# Mutating a minibinder against a lipocalin-like protein

The target is a lipocalin-like domain-containing protein from Alphaproteobacteria.

Target sequence: MKALRSGSFAFALGVLACAAGTPEASANPFGQFTGSWSGNGTITVQDGTRERIRCRGQYRSSEGGNALKLELRCASDSYKFELQSDIAYDGGNVSGSWNETTRNVFGSLSGRASANAIQATASSVGFTAQLSLTTKGNQQRVSIRSPGSEISEVAISLARSGR

Starting minibinder sequence: DDEDEEEEEFDYYWQVHDYLDRNVSDPALRLRLLALARRIWREYRGEGYRAAFRRFVEAAKAQ

The predicted pose of the binder on its target:
Amino acid sequence: MKALRSGSFAFALGVLACAAGTPEASANPFGQFTGSWSGNGTITVQDGTRERIRCRGQYRSSEGGNALKLELRCASDSYKFELQSDIAYDGGNVSGSWNETTRNVFGSLSGRASANAIQATASSVGFTAQLSLTTKGNQQRVSIRSPGSEISEVAISLARSGR
Amino acid sequence: DDEDEEEEEFDYYWQVHDYLDRNVSDPALRLRLLALARRIWREYRGEGYRAAFRRFVEAAKAQ
């Protein structure tokens, strides 16, 4: 009867599956938006009057490409506005804040995004607007619709600029 | 070229509106000064937006 082994019966409960997965190339959800933009557009005021505007946009990503800070400045003979927004991306959804500094109004936004499109609702107390930003190469379209507001529609065509 | 001229016009009017926001509270005066700003741009845009804006401010102060 030979039964004593001082052996290391270590059950290595080491199923350490180190899934050293290759780092998945992260989507850059705002990559087609970043940069400097300039162009022209049209505002429509509540009475149906239309006026041409000139616009300049500065769009910057942060937080590893999952956040976008945009600044859109527009001016015409009669109007100026500056829209600032911070937008976060999560799985096709966007959320964040907006601030229009010339009228000192601000609120939240929420919506959806793809590689070349952001579609969101901007809101605050008593105010709702539909935003659409789309890109194709060096071109961007911006649409802001707010029925019942003093400025009911903004439609802008932008191109990438070197400024 | 047309792109450079559009950028100059933006810079001019942005500064005009900024000046009016800081210095003018009377809506009627604002409208007259906007009309002045348009005439100044038409006449002096060839000198660049900074020069045109200086001429606008000088003319606005003389009102």

All structures, and all judgments of whether a mutation helps, harms or leaves binding alone, come from computation rather than measurement.

## E3Q

Applied to the starting design, which serves as the first baseline, E3Q leaves predicted affinity about the same. Position 3 lies near the beginning of the binder's first helix, and neither glutamate nor glutamine holds a steady contact with the target there. The mutation is not kept.

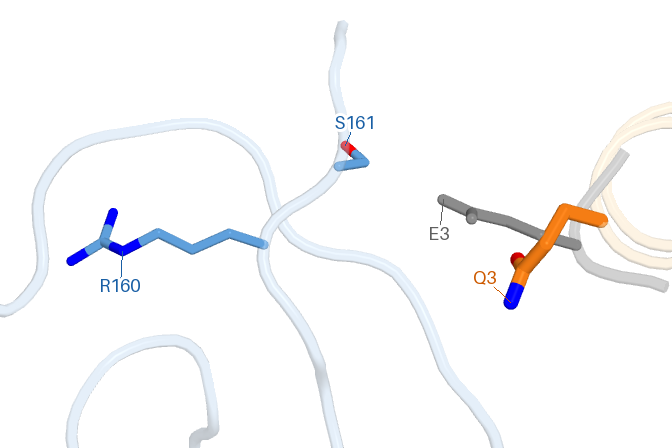
E3Q near target R160 and S161, with the old side chain in gray, the new one in orange and target residues in blue. The close-ups each come from a single predicted structure, whose polar contacts are dashed; the discussion ignores those that don't recur across predictions.

## F10K

With F10K, predicted binding is far weaker, and the baseline stands. The binder's F10, in helix 1, lies against target strand residues R54, R56, R73, C74 and A75. The lysine variant has no reliably modelled position on the target, probably because it replaces a hydrophobic ring with a positive charge among arginines.

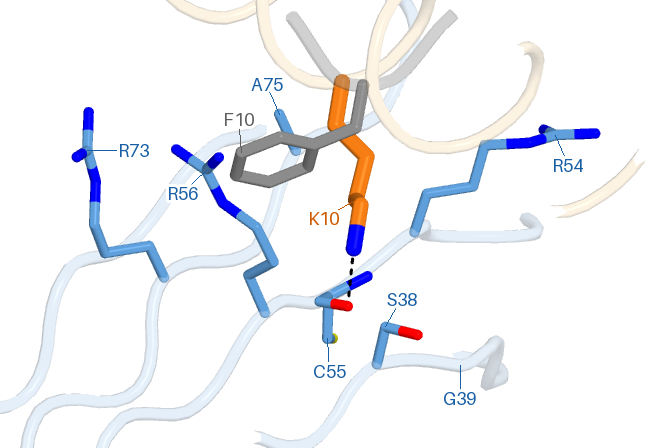
F10K with target S38, G39, R54, C55, R56, R73 and A75.

## E3Y

The E3Y variant ranks about level with the baseline and is set aside. Tyrosine, like the glutamate it replaces, finds no lasting partner on the target. The salt bridge from binder E7 to target R163 disappears, with little apparent cost.

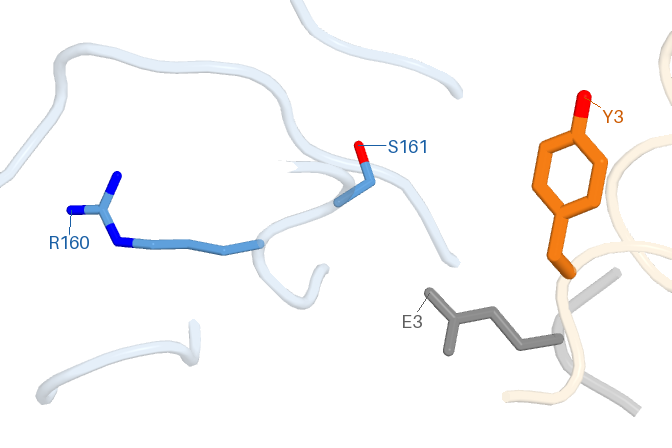
E3Y near target R160 and S161.

## W14R

W14R makes a far poorer predicted binder and is dropped. The tryptophan, a helical turn beyond binder F10, spreads over target R73, K80, F81 and E82. With arginine, the complex can no longer be modelled with confidence. Losing the broad ring and bringing a positive charge toward target R73 and K80 could both contribute.

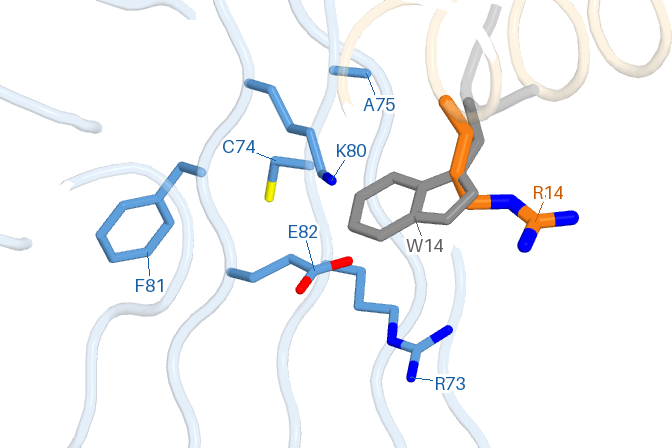
W14R with target R73, C74, A75, K80, F81 and E82.

## E6N

The predicted effect of E6N is neutral, so the baseline is unchanged. Binder E6, in helix 1, forms a salt bridge with target R52, whereas asparagine only grazes target G39, N40 and R54. In the starting design, this ion pair appears dispensable.

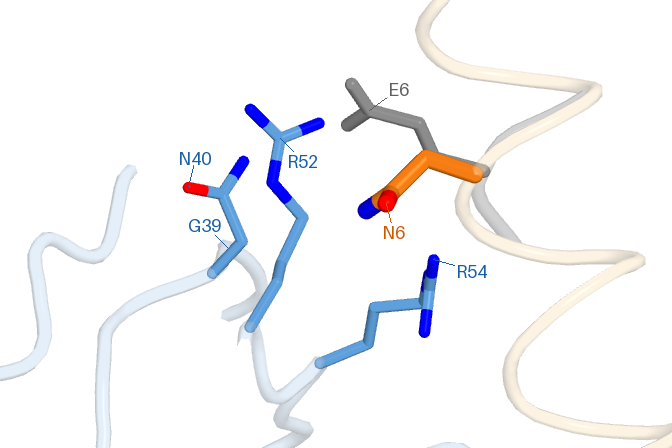
E6N with target G39, N40, R52 and R54.

## E7N

Predicted binding hardly shifts with E7N, which is not adopted. The binder's glutamate pairs with target R56 and R163 and also rests against the latter. In the asparagine variant, these contacts give way to a backbone hydrogen bond with target R56. The new bond may offset the loss, or the exposed salt bridges may have been worth little.

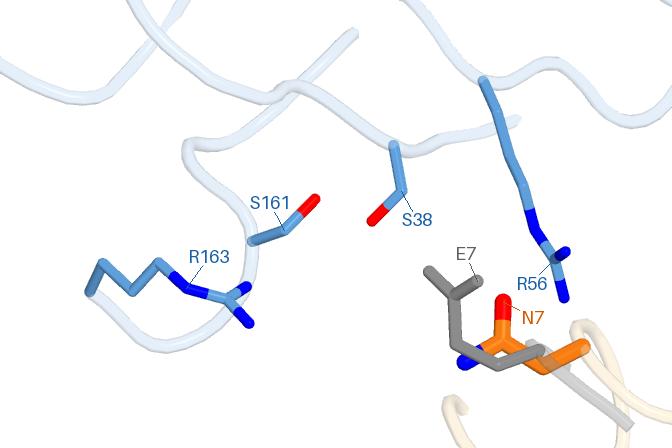
E7N with target S38, R56, S161 and R163.

## E6Y

E6Y ranks much as the baseline does and is not retained. Tyrosine trades the salt bridge with target R52 for packing against target N40 and R54, while binder E7 loses its bridge to target R163. As with asparagine, the starting design tolerates an uncharged residue here without gaining from it.

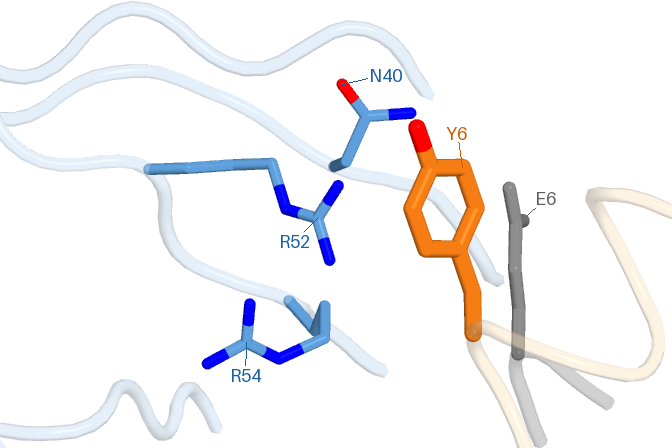
E6Y with target N40, R52 and R54.

## F10L

Predicted affinity rises sharply with F10L, and this variant becomes the baseline. Leucine keeps the phenylalanine's contacts with target R54, R56, C74 and A75, and touches C55 in place of R73. Elsewhere, binder E9 gains a salt bridge to target R52 and binder W14 reaches target T102, although binder E7 loses its bridge to target R163. These wider changes suggest that the smaller hydrophobic side chain lets the helix settle more favorably on the strands.

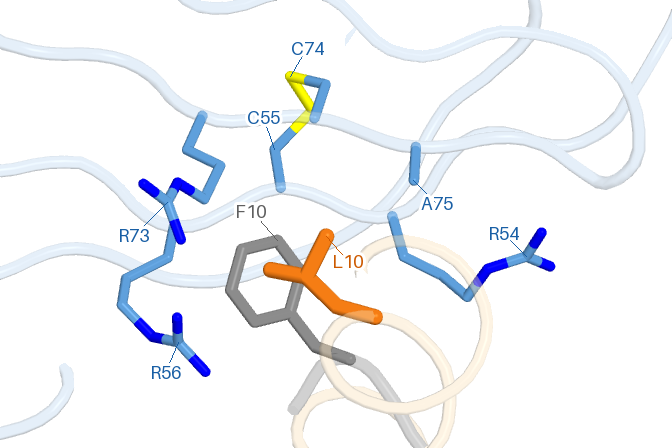
F10L with target R54, C55, R56, R73, C74 and A75.

## R38M

R38M ranks worse than the new baseline and is discarded. Binder position 38, in helix 2, lies against target loop residue D77 with either side chain, so the contacts alone do not explain the decline. Arginine's positive charge plausibly complements the aspartate in a way methionine cannot, even without a steady salt bridge.

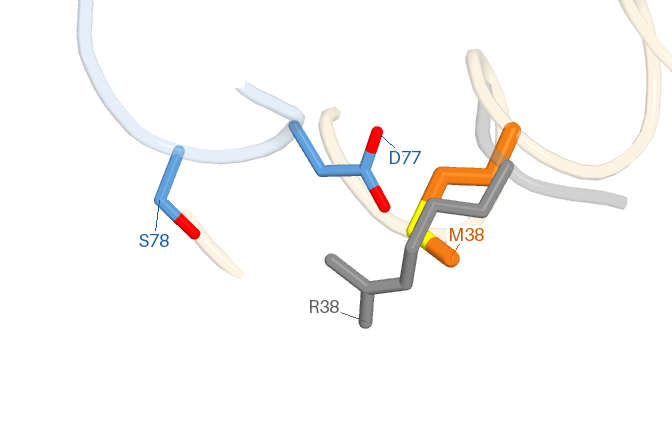
R38M with target D77 and S78.

## L10V

The predicted effect of L10V is strongly negative, and leucine stays. Valine still meets target R54, C55 and R56 and adds R73, but it leaves C74 and A75. Binder E6 also loses a hydrogen bond to target N40 and its salt bridge to target R52.

Polar contacts form elsewhere, joining binder E7, D11 and R38 to target S161, R73 and D77 respectively, yet they do not compensate. Valine may be too short, or branched too near the backbone, to fill the site.

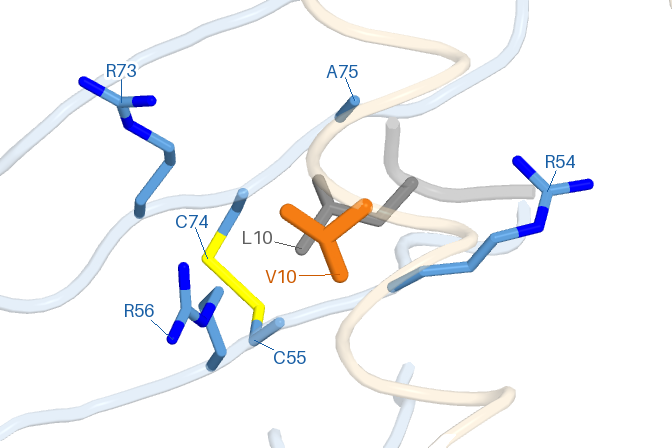
L10V with target R54, C55, R56, R73, C74 and A75.

## L10I

L10I is a much poorer predicted binder than the baseline and is rejected. Isoleucine touches the same target residues as valine, again giving up packing on C74 and A75. Binder E6 loses its links to target N40 and R52, and binder E9 its bridge to R52. New polar contacts from binder E7, W14 and R38 do not make up the difference.

Because isoleucine and leucine are isomers, shape is the likely issue. Both isoleucine and valine branch at the beta carbon, which may hinder the fit and is also less favorable in a helix.

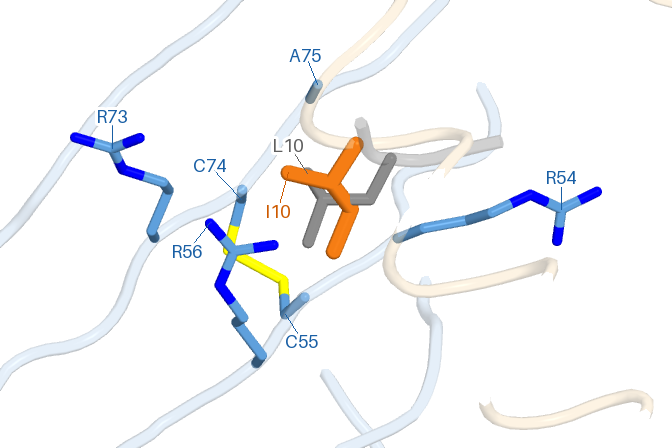
L10I with target R54, C55, R56, R73, C74 and A75.

## D11W

Predicted affinity falls with D11W, leaving the baseline in place. The helix 1 aspartate forms a salt bridge with target R56, while tryptophan instead leans on target R73. Binder L10 loses contact with target R56, binder W14 with target T102, and binder E9 its bridge to target R52. The bulky ring thus seems to unsettle its neighbors as well as removing a complementary charge.

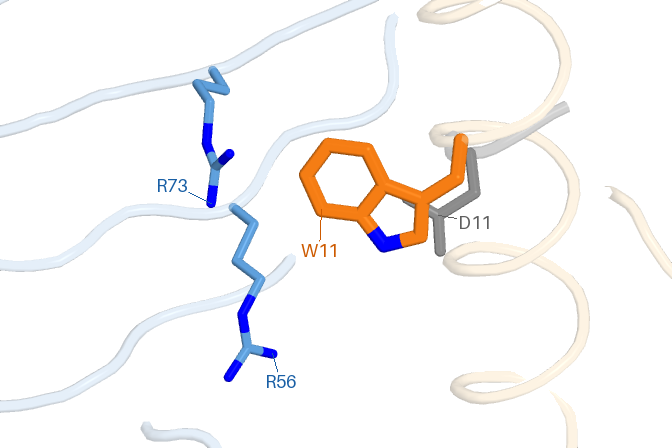
D11W with target R56 and R73.

## E3Q again

Made in the design carrying F10L, E3Q gives stronger predicted binding and joins the baseline. Glutamate still has no steady partner, but glutamine now hydrogen-bonds to the backbone of target S38, A159 and R160, bonds to the S38 side chain, and rests on S161. Its amide can donate hydrogen bonds to backbone carbonyls, which a carboxylate cannot.

The same mutation was neutral in the starting design, and only F10L separates the two backgrounds. Leucine may therefore seat the helix so that position 3 can engage these residues.

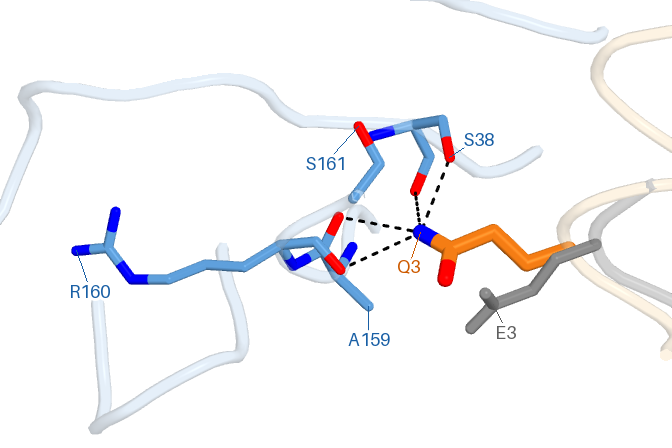
E3Q with target S38, A159, R160 and S161.

## E6D

E6D has a positive predicted effect and is carried forward. Aspartate preserves the glutamate's hydrogen bond and packing with target N40 and its salt bridge with target R52, while adding contact with target G39. A shorter acid may hold these partners more snugly and with less loss of flexibility. The neutral results for asparagine and tyrosine came from the starting design, so they do not show whether the charge is needed in this setting.

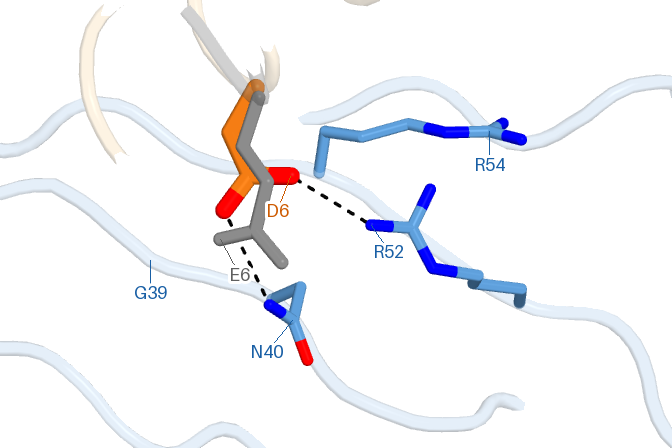
E6D with target G39, N40, R52 and R54.

## H17L

The H17L variant ranks better and becomes the baseline. Histidine, further along binder helix 1, hydrogen-bonds to the backbone of target S76 and Y79 and lies against target S78, Y79 and K80. Leucine gives up the hydrogen bonds but keeps the packing, and binder W14 gains contact with target C74. Nonpolar fit against this loop, perhaps helped by leucine's preference for helices, appears to outweigh the lost bonds.

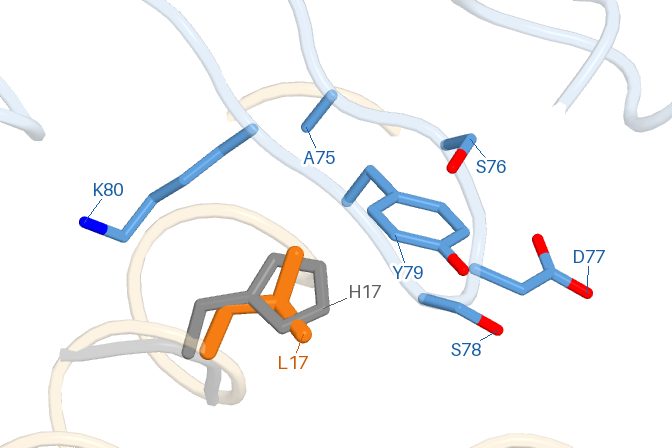
H17L with target A75, S76, D77, S78, Y79 and K80.

## L10I again

When L10I is made in this later baseline, predicted binding is far weaker, and the mutation is again rejected. Binder L10 now covers target R54, C55, R56, R73, C74 and A75, whereas the isoleucine variant yields no dependable bound arrangement. The mutations adopted in between evidently do not relax the preference for leucine's shape.

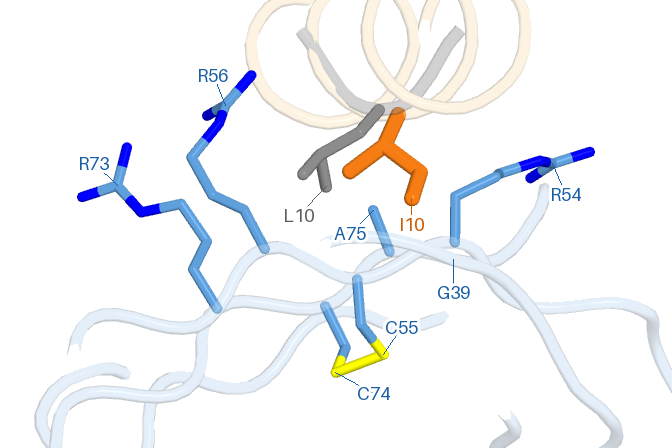
L10I laid onto the baseline's pose, with target G39, R54, C55, R56, R73, C74 and A75.

## L34I

L34I ranks far worse and is not kept. Binder L34, in helix 2, touches target S78, and with isoleucine the binder cannot be placed confidently. So modest a contact does not account for so large a loss. Beta branching might disturb helix 2 or its packing against helix 1, but that is conjecture.

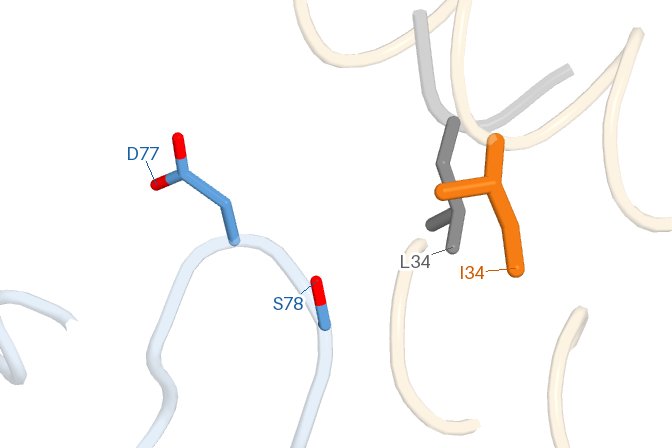
L34I laid onto the baseline's pose, with target D77 and S78.

## Y13F

With Y13F, predicted affinity falls steeply, and the baseline holds. The helix 1 tyrosine lies against target R54 and D77, while the phenylalanine variant has no trustworthy modelled complex. Only a hydroxyl is removed, and it makes no identified hydrogen bond to the target, so the contacts leave the result unexplained. A polar ring tip may suit these charged neighbors better.

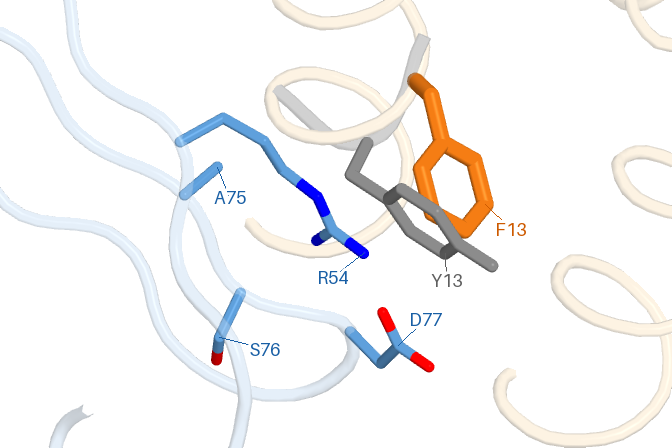
Y13F laid onto the baseline's pose, with target R54, A75, S76 and D77.

## The resulting design and the target's preferences

The best design overall is E3Q/E6D/F10L/H17L. It ranks far better than the starting design, and its interface is predicted with confidence.

Final minibinder sequence: DDQDEDEEELDYYWQVLDYLDRNVSDPALRLRLLALARRIWREYRGEGYRAAFRRFVEAAKAQ

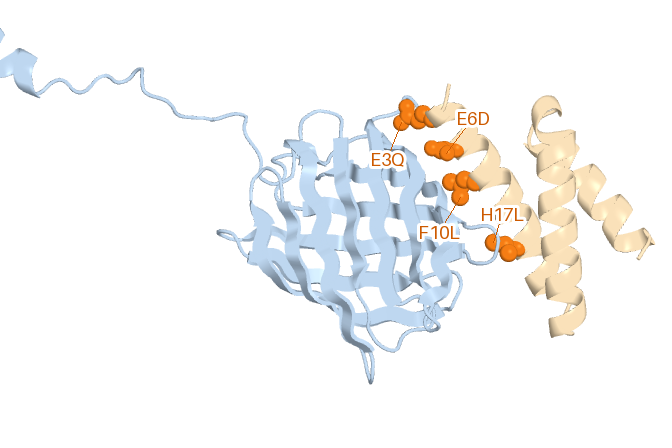
The whole final complex, with the target in pale blue, the binder in pale orange and side chains that differ from the start as orange spheres.

The predictions favor a helix that lays a hydrophobic stripe across the target's strands and the adjoining loop. Binder position 10 is central: against target R54 to R56 and R73 to A75, leucine does far better than phenylalanine, valine or isoleucine. Beside it, the favored residues are tryptophan at binder position 14, over target R73, C74, K80 to E82 and T102, and leucine at 17, against target S78 to K80. The target's loop is also met by binder Y13 and R38 at D77 and by binder L34 at S78, each preferred to the one alternative tried.

Around this stripe, the modelled interface sets acids against the target's basic residues. Aspartate is favored over glutamate at binder position 6, facing target N40 and R52, and over tryptophan at 11, facing target R56 and R163. Binder E7, E9 and D21 also form salt bridges, although E7 was replaceable in the starting design and the others were not varied. Glutamine at binder position 3 ties the start of the helix to target S38, A159 and R160, a benefit seen only with leucine at 10.

The predictions argue against positive charge at binder positions 10 and 14, beta branching at 10 and 34, a bulky ring at 11, and removal of the hydroxyl at 13 or the charge at 38. They favor a close fit along the hydrophobic stripe over extra polar contacts gained at its expense.